Q: The target is a Roadblock/LAMTOR2 domain-containing protein from Methanoregulaceae, and the binder is a 69-residue minibinder.

Target sequence: MLKEKIKGYIERIKRIEGILDCALISRDGIMLGKSWEGEFNEPWLAAMCATLFASAESTSAILKLQPPDAVSIMIREKTIMVLGAGEKLLIVAIIGNAGTAAPGIPQLEGLAREIGGSF

Starting binder sequence: GITPREFLYQELKLFDGLMKDPKLDKDQKRKIYKNFLRIANAFFNNFDIDEETKELYRRLKKEFEEILQ

Modelled complex:
């Protein structure tokens, strides 16, 4: 039930135009699911994404601004986007698009809200 | 490269400074405290953190809770 729900969301995220891979993790760094089939250091990825987003939230708090909706890491031909999905979850998405106006970002943001409401 | 223990230790020291900064108000500090817990838990969940660093975490957590009373 929970595992199937997470798998379903991973598949829906992966279907969004421009998304190469994605993961769903808790804000406490627990990897709930991923679309990657290859080997990588999952503990470091989960810990760093949770840290990155929490640090961004602290930065916003220092400036008395609203919490961030997302953090983007822009590298040459890809963007790593970490999105809040409610108070407990994060979506990590690898976006492979040479153009910075990725067409799937609004859909990804909408799905992040849906996922946050569902957990 | 930096180890998970070294990274977390640096983060704990950073939060110690933030939570004791008189220029930040209590509402800002409550949000920062939540993030301190999330970061520490992310490392505890993913790595075997040494007891010295865990002791620092526990001491800071208690101090921060007292600040936020």
């Amino acid at each position: 039930m929970l595992k199937e729900k997470i798998k379903g969301y991973i598949e829906r995220i992966k279907r969004i135009e421009g998304i190469l891979d994605c993961a769903l993790i808790s804000r406490d760094g627990i990897m709930l699911g991923k679309s990657w089939e290859g080997e990588f250091n999952e503990p470091w990825l989960a810990a760093m994404c949770a840290t990155l987003f929490a640090s961004a939230e602290s930065t916003s708090a220092i400036l008395k601004l609203q919490p961030p909706d997302a953090v983007s890491i822009m590298i040459r031909e890809k963007t790593i986007m970490v999105l809040g999905a409610g108070e407990k979850l994060l979506i990590v998405a690898i976006i492979g698009n040479a153009g910075t106006a990725a067409p799937g970002i609004p859909q990804l943001e909408g799905l992040a809200r849906e996922i946050g409401g569902s957990f | 490269g930096i180890t998970p223990r070294e990274f977390l230790y640096q983060e704990l020291k950073l939060f110690d400074g933030l939570m004791k900064d008189p220029k930040l108000d209590k509402d800002q500090k409550r949000k920062i405290y939540k993030n301190f817990l999330r970061i520490a838990n992310a490392f505890f969940n993913n790595f075997d953190i040494d007891e010295e660093t865990k002791e620092l975490y526990r001491r800071l957590k208690k101090e921060f809770e007292e600040i936020l009373q």

Every structure here, and the direction of every binding change, comes from computation; no measurement has confirmed any of it. The first variant carries two swaps in the binder's helix 2, N35Q and N45T. How does the pair look for binding?

A: Poor; predicted binding deteriorates sharply, and the starting design remains the running best. In that design, N35 hydrogen-bonds to the backbone of the target's A54 and to S58, while N45 hydrogen-bonds to the backbone of the target's D28 and rests against I30. The variant's predicted pose is too uncertain to show what replaces these contacts. Q35 keeps the amide but is longer, and T45 loses the amide, so either may disturb a close fit. The two effects can't be separated.

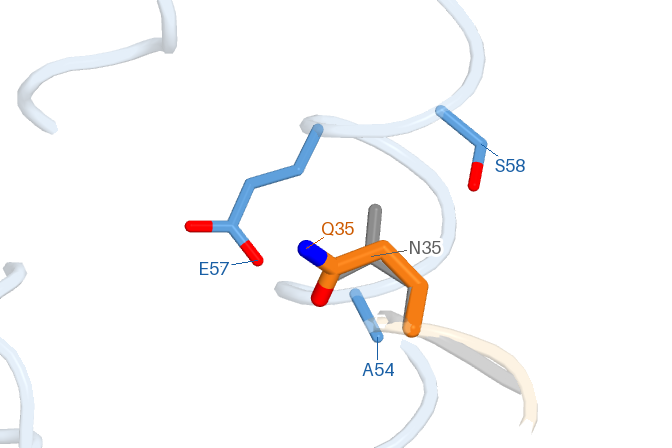
N35Q in close-up, with the old side chain gray, the new one orange and the target's A54, E57 and S58 blue. Only one of the repeated predictions is pictured each time, with dashes for its possible hydrogen bonds; the text goes by what most predictions agree on, which may be fewer bonds.

Q: The next variant changes two phenylalanines in the binder's helix 1: F7G and F15H. Determine whether binding rises.

A: No, it stays flat in the prediction, and neither swap is kept. F7 sits against the target's M48 and T51, and G7, with no side chain, loses both. F15 only grazes the target's S58, and H15 has no lasting contact. The binder's F43 also loses W44 and A47, while its N46 gains A47. Why so much lost contact costs nothing is unclear; one swap may offset the other.

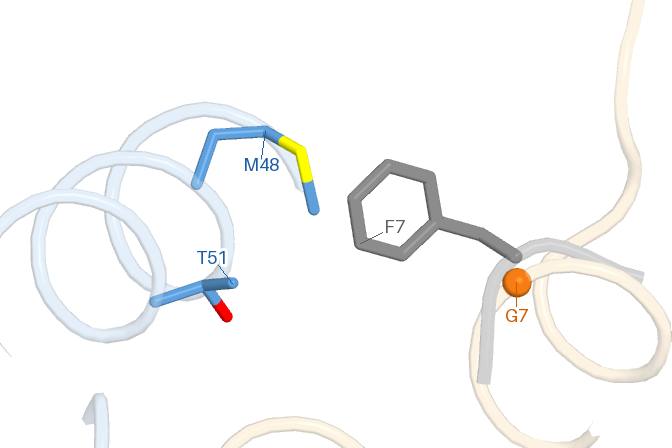
F7G in close-up, with the target's M48 and T51.

Q: F47 lies in a loop of the binder, just past helix 2. What's the verdict on F47I?

A: Unfavourable, with much weaker predicted binding, so F47 stays. Its ring lies against the target's P43, W44 and A47. No trustworthy pose emerges for I47, so its contacts can't be described. Isoleucine is still greasy but has no aromatic ring, which is probably a poorer match for a surface containing W44.

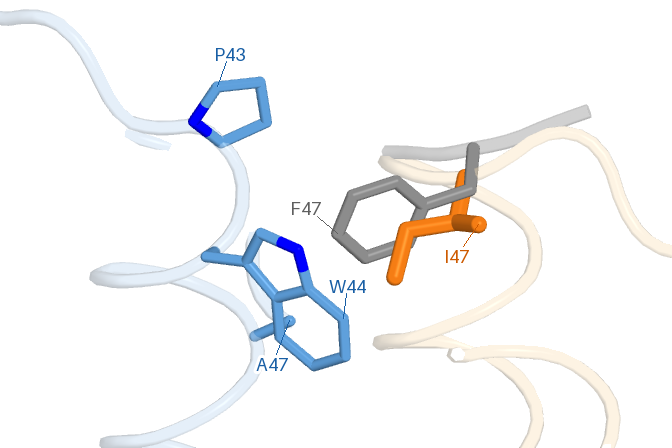
F47I in close-up, with the target's P43, W44 and A47.

Q: Now two neighbours near the end of helix 2 change together, N45Y and N46T. How does this variant look for binding?

A: Poor; a large drop is predicted, and the running best is unchanged. N45 hydrogen-bonds to the backbone of the target's D28, and N46 does the same with G29 while touching P43. The model can't place the altered binder reliably. Neither tyrosine nor threonine has asparagine's amide, so both loop-holding bonds are probably hard to replace. Which swap does more harm is unresolved.

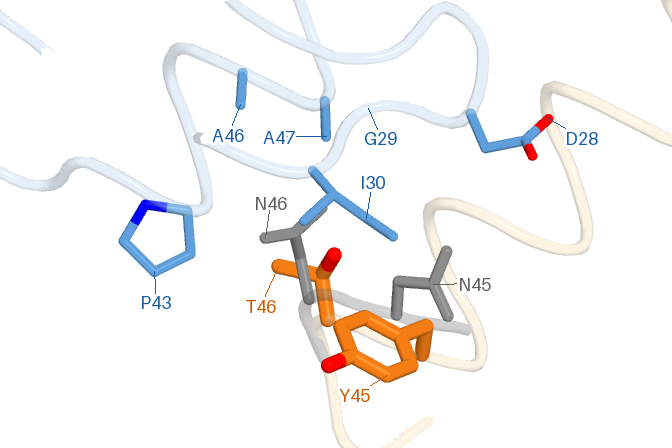
N45Y and N46T in close-up, with the target's D28, G29, I30, P43, A46 and A47.

Q: The next variant pairs T3W, in the loop before helix 1, with N35K in helix 2. Determine whether binding rises.

A: No, it falls steeply in the prediction, and both swaps are dropped. T3 merely brushes the target's W44, whereas N35 bonds to the A54 backbone and to S58. The predicted pose is again unreliable, so the new contacts are unknown. Lysine is longer than asparagine and has no amide, which plausibly breaks the N35 pattern, but W3 could also contribute.

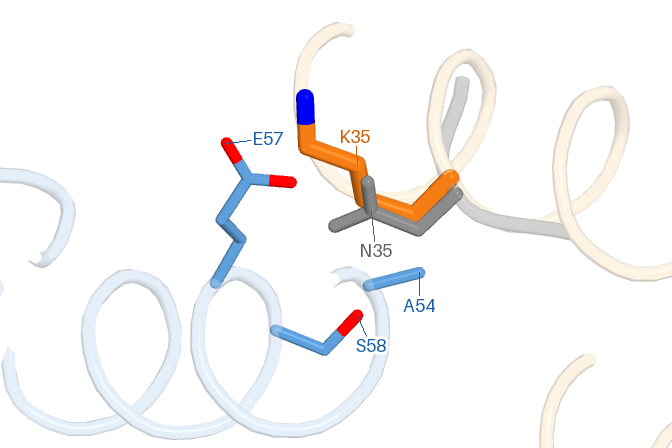
N35K in close-up, with the target's A54, E57 and S58.

Q: F15 in helix 1 comes up again, this time alone. What's the verdict on F15Y?

A: Favourable: predicted binding improves by a large margin. This variant becomes the running best, and Y15 is carried forward. F15 only skims the target's S58, while Y15 rests against it and hydrogen-bonds to it. Tyrosine keeps the aromatic ring and adds a hydroxyl, which likely suits a serine. The binder's K34 and R38 also gain salt bridges with the target's E87, though F43 loses M48.

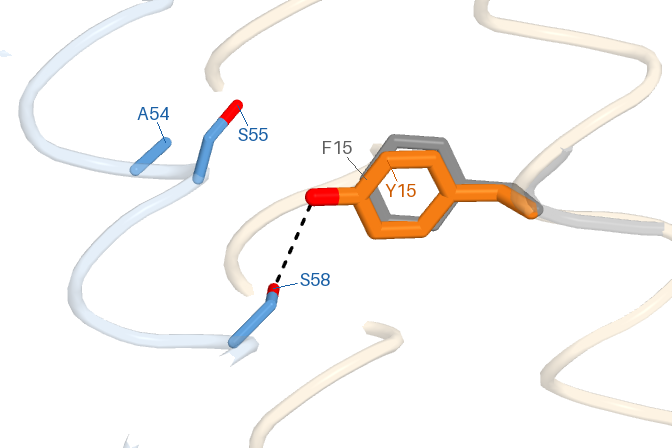
F15Y in close-up, with the target's A54, S55 and S58.

Q: On that new background, Y33F removes a hydroxyl from helix 2. How does it look for binding?

A: Unremarkable, with predicted binding about the same, so Y33 stays. Neither Y33 nor F33 has a lasting contact with the target. The binder's F47 loses its touch on the target's A47, without visible cost. A hydroxyl that meets nothing on the target would be expected to matter little.

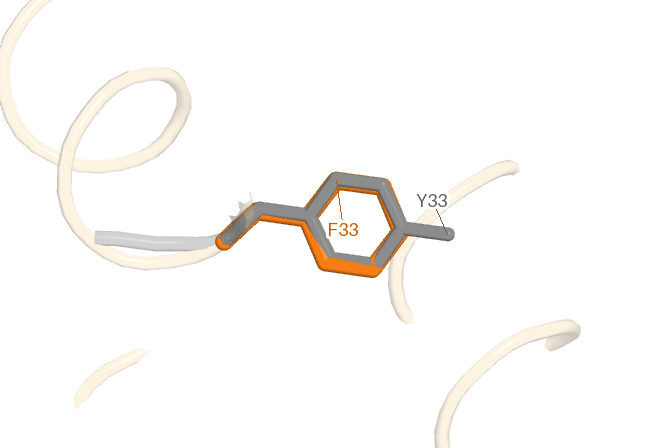
Y33F in close-up, with no target residue near enough to be drawn.

Q: G1S changes the binder's first residue, in its opening loop. Determine whether binding rises.

A: No, it stays flat in the prediction, and G1 remains in the running best. Neither glycine nor serine settles against the target here, and no other contact changes. A small polar side chain away from the interface has little to act on.

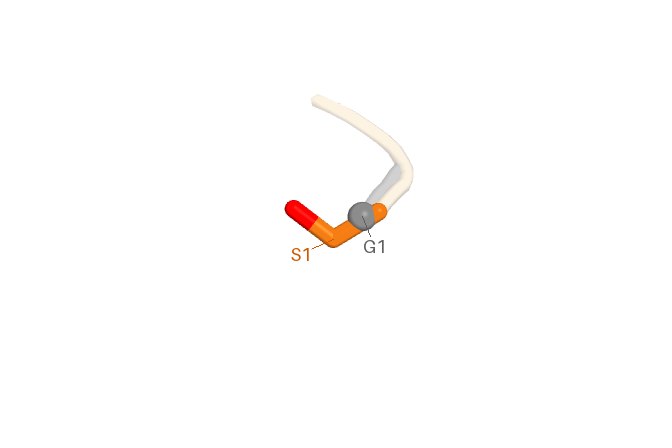
G1S in close-up, with no target residue near enough to be drawn.

Q: The next variant repeats G1S and adds F44M in helix 2. What's the verdict on this pair?

A: Unfavourable, with weaker predicted binding, so the running best stands. G1S alone is neutral on this same background, which points to F44M, alone or in combination. Yet neither F44 nor M44 touches the target. The only listed loss is F47's contact with the target's A47, and Y33F loses that too without a penalty. The contacts therefore don't explain the drop.

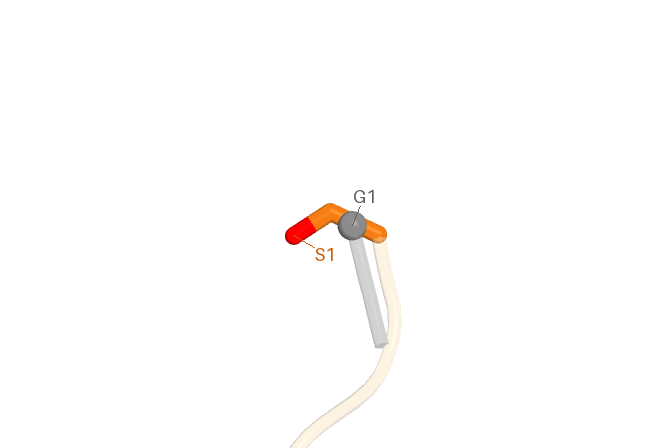
G1S in close-up, in the variant that also carries F44M, with no target residue near enough to be drawn.

Q: Next come Q10G in helix 1 and L37Q in helix 2, made together. How does the pair look for binding?

A: Promising: predicted binding improves plainly. The variant becomes the running best, carrying G10 and Q37 forward. Neither position touches the target before or after, and the one contact change is a loss, between the binder's F47 and the target's A47. The interface offers no reason for the gain, and the two swaps can't be credited separately.

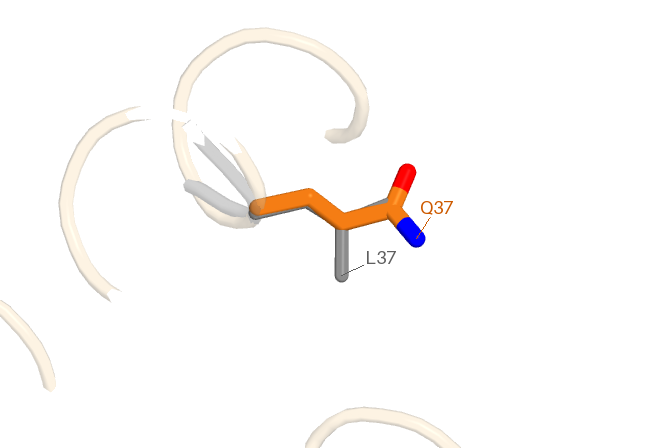
L37Q in close-up, with no target residue near enough to be drawn.

Q: Y33F returns, now on the background with G10 and Q37. Determine whether binding rises.

A: No, it again stays flat in the prediction, and Y33 is retained. Position 33 has no lasting target contact with either side chain, and this time nothing else at the interface shifts. The swap is neutral on both backgrounds, which fits a residue that takes no direct part in binding.

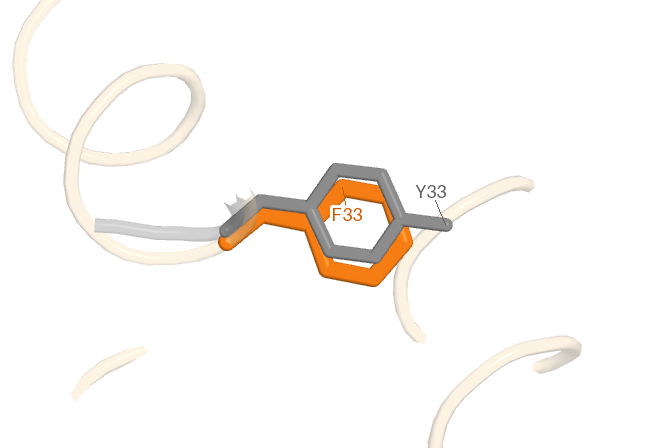
Y33F in close-up on the newer background, with no target residue near enough to be drawn.

Q: Q28D sits near the start of helix 2, and Q37N further along it. What's the verdict on the two together?

A: Unfavourable, with far weaker predicted binding; neither swap is kept. Q28 hydrogen-bonds to the backbone of the target's A61 and I62 and lies against K64. D28 gains a salt bridge with K64 but gives up both backbone bonds. The shorter acid probably can't do both jobs. Y15 also loses its packing against S58, while F43 regains M48 and F47 regains A47. Position 37 stays clear of the target, but its share isn't isolated.

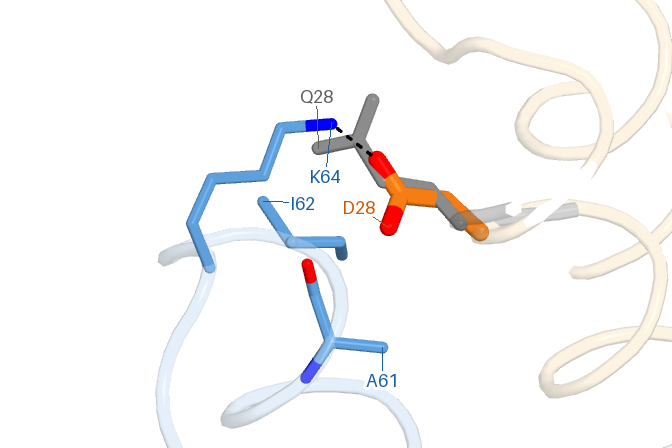
Q28D in close-up, with the target's A61, I62 and K64.

Q: N46, near the end of helix 2, is now changed by itself. How does N46Y look for binding?

A: Poor; predicted binding falls heavily, and N46 stays. It hydrogen-bonds to the backbone of the target's G29 and touches P43. The variant has no dependable pose, so Y46's real contacts are unknown. Tyrosine is much bulkier and lacks the amide, and either difference could upset this spot. Here the loss belongs to position 46 alone.

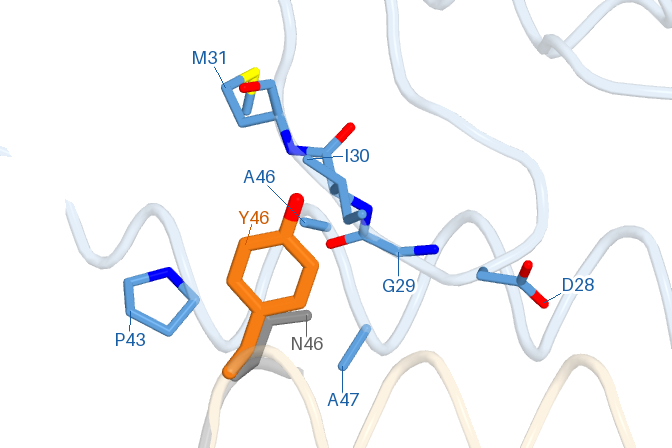
N46Y in close-up, laid onto the earlier design's pose, with the target's D28, G29, I30, M31, P43, A46 and A47.

Q: The next variant makes two polar residues greasy: Y15I in helix 1 and Q28V in helix 2. Determine whether binding rises.

A: No, it falls far in the prediction, and the running best keeps Y15 and Q28. I15 loses all lasting contact with the target's S58. V28 now lies against A61 and I62, but it can't make the side-chain hydrogen bonds to their backbone and no longer reaches K64. The binder's I32 also leaves S58. Lost polar contacts are a likely reason, though the swaps aren't separated.

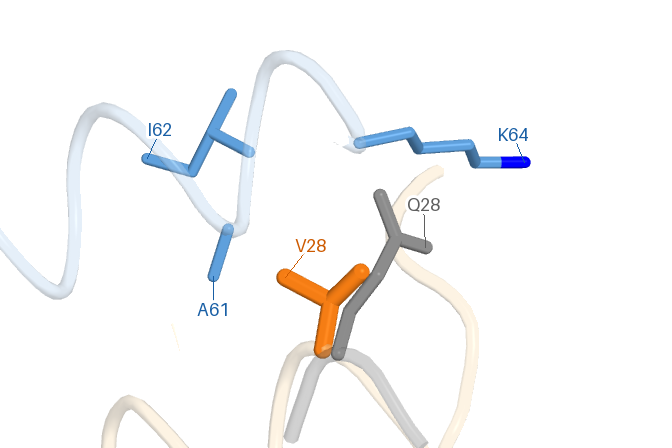
Q28V in close-up, with the target's A61, I62 and K64.

Q: Now G10M in helix 1 is combined with N35D in helix 2. What's the verdict?

A: Unfavourable, with a large predicted loss, so G10 and N35 remain. D35 still bonds to the target's S58, now including its backbone, and still touches A54. But it loses the bond to A54's backbone and brings a negative charge close to the target's E57. That repulsion is a plausible cause. M10 touches nothing on the target, though its effect isn't tested alone.

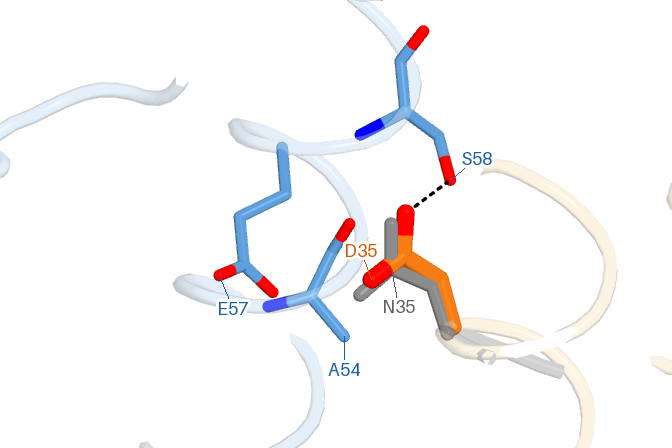
N35D in close-up, with the target's A54, E57 and S58.

Q: Two more helix 2 swaps come together, I39L and N41D. How does the variant look for binding?

A: Poor; predicted binding drops severely, and neither swap is carried forward. I39 sits against the target's T51 and A54, but L39 keeps only T51. N41 rests on the target's D28, which D41 scarcely meets, perhaps because both are acidic. The binder's A42 gains contact with D28 and F47 with A47, evidently without making up the difference. The blame can't be divided.

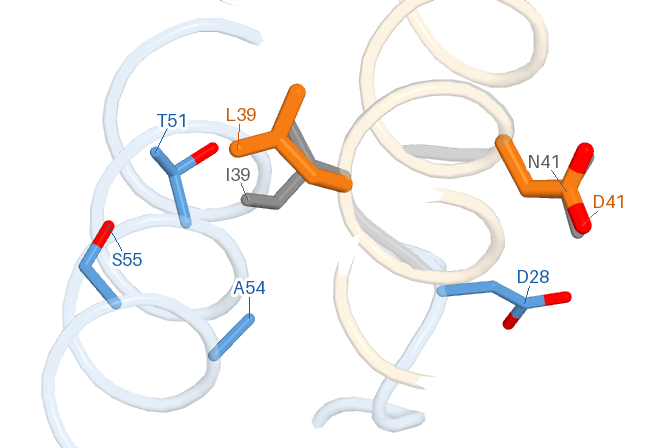
I39L and N41D in close-up, with the target's D28, T51, A54 and S55.

Q: F47 in the loop after helix 2 is tried with another greasy side chain. Determine whether binding rises after F47L.

A: No, it falls in the prediction, though less drastically than many of the losses so far, and F47 stays. L47 still lies against the target's P43 and W44, just as F47 does in the running best, so the listed contacts don't show the difference. Losing the aromatic ring beside W44 is a reasonable inference, and it fits the loss seen with I47.

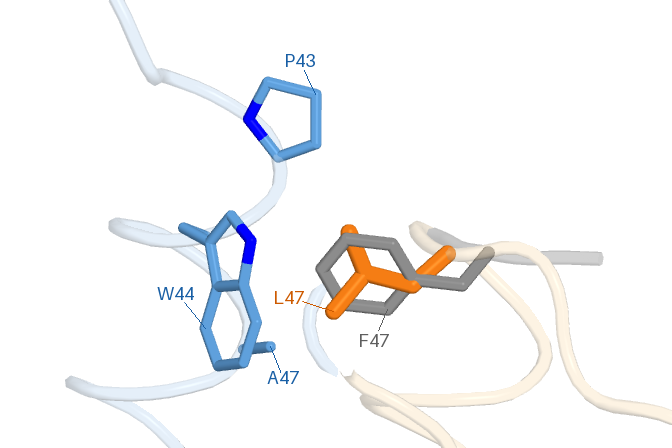
F47L in close-up, with the target's P43, W44 and A47.

Q: K13A in helix 1 and Q37K in helix 2 shift a positive charge from one helix to the other. What's the verdict?

A: Neutral. Predicted binding is about unchanged, and K13 and Q37 remain. None of the four side chains has a lasting contact with the target, and nothing else at the interface moves. With the overall charge unchanged too, a flat result is unsurprising, although two small opposing effects could be hidden.

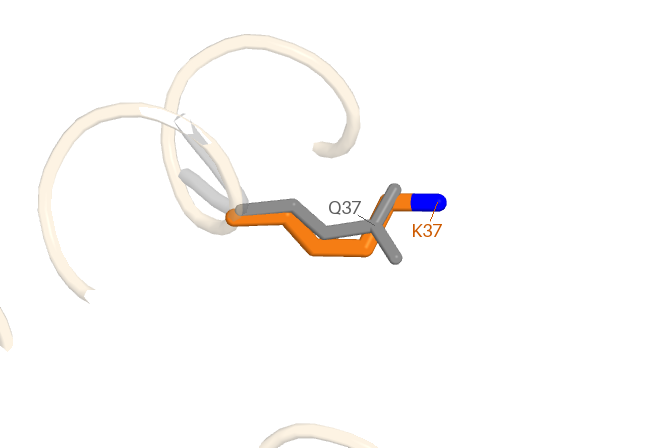
Q37K in close-up, with no target residue near enough to be drawn.

Q: G1S appears again, now with L14K in helix 1. How does this pair look for binding?

A: Promising: predicted binding improves plainly. This variant becomes the running best, with S1 and K14 carried forward. Neither position touches the target before or after, and no interface contact changes, so the contacts don't explain the gain. G1S alone was neutral on an earlier background, which hints at L14K without proving it.

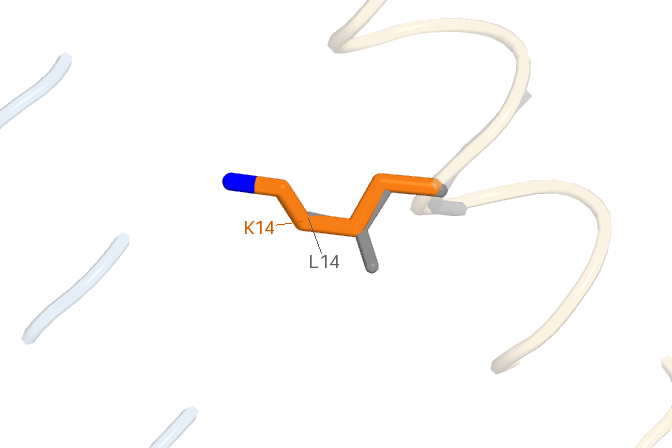
L14K in close-up, with no target residue near enough to be drawn.

Q: Which design finishes as the best, and what has changed since the start?

A: The last variant does, with G1S, Q10G, L14K, F15Y and L37Q. Its predicted binding is far better than the starting design's.

Final binder sequence: SITPREFLYGELKKYDGLMKDPKLDKDQKRKIYKNFQRIANAFFNNFDIDEETKELYRRLKKEFEEILQ

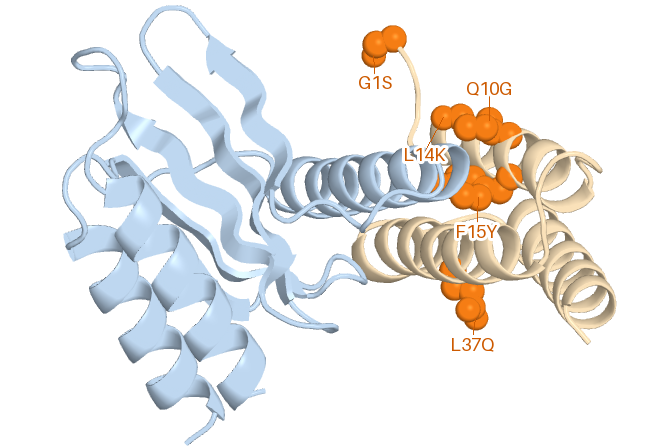
The whole final complex, with the target pale blue, the binder pale orange and the side chains that differ from the start shown as orange spheres.

Q: So what does this target want from a binder?

A: The predictions favor polar side chains of the right size along helix 2. N35 serves A54 and S58, and Q, K and D all accompany large losses there, though always beside another swap. N46 serves the G29 backbone, and Y alone is enough for a large loss. N45 plays a similar role at D28, but was only changed in pairs. Q28 should keep its bonds to the A61 and I62 backbone; neither a salt bridge from D nor greasy contact from V appears to compensate, again in paired tests.

Position 15 favors tyrosine, whose ring and hydroxyl both meet S58. Position 47 favors phenylalanine against P43 and W44, since both I and L weaken predicted binding. I39 fits T51 and A54, though its test is tied to N41D. F7 touches W44, M48 and T51 in the final design, but how much it matters is unsettled.

Charge should match the target: the binder's D25 pairs with K64, K34 with E87, and R38 with E57 and E87, though none of these three was varied. Avoid placing an acid near E57 or D28. Away from the interface, polar swaps such as L37Q and L14K appear in improved variants, but only in pairs, so they are leads rather than rules. F44 is worth keeping even though it doesn't touch the target.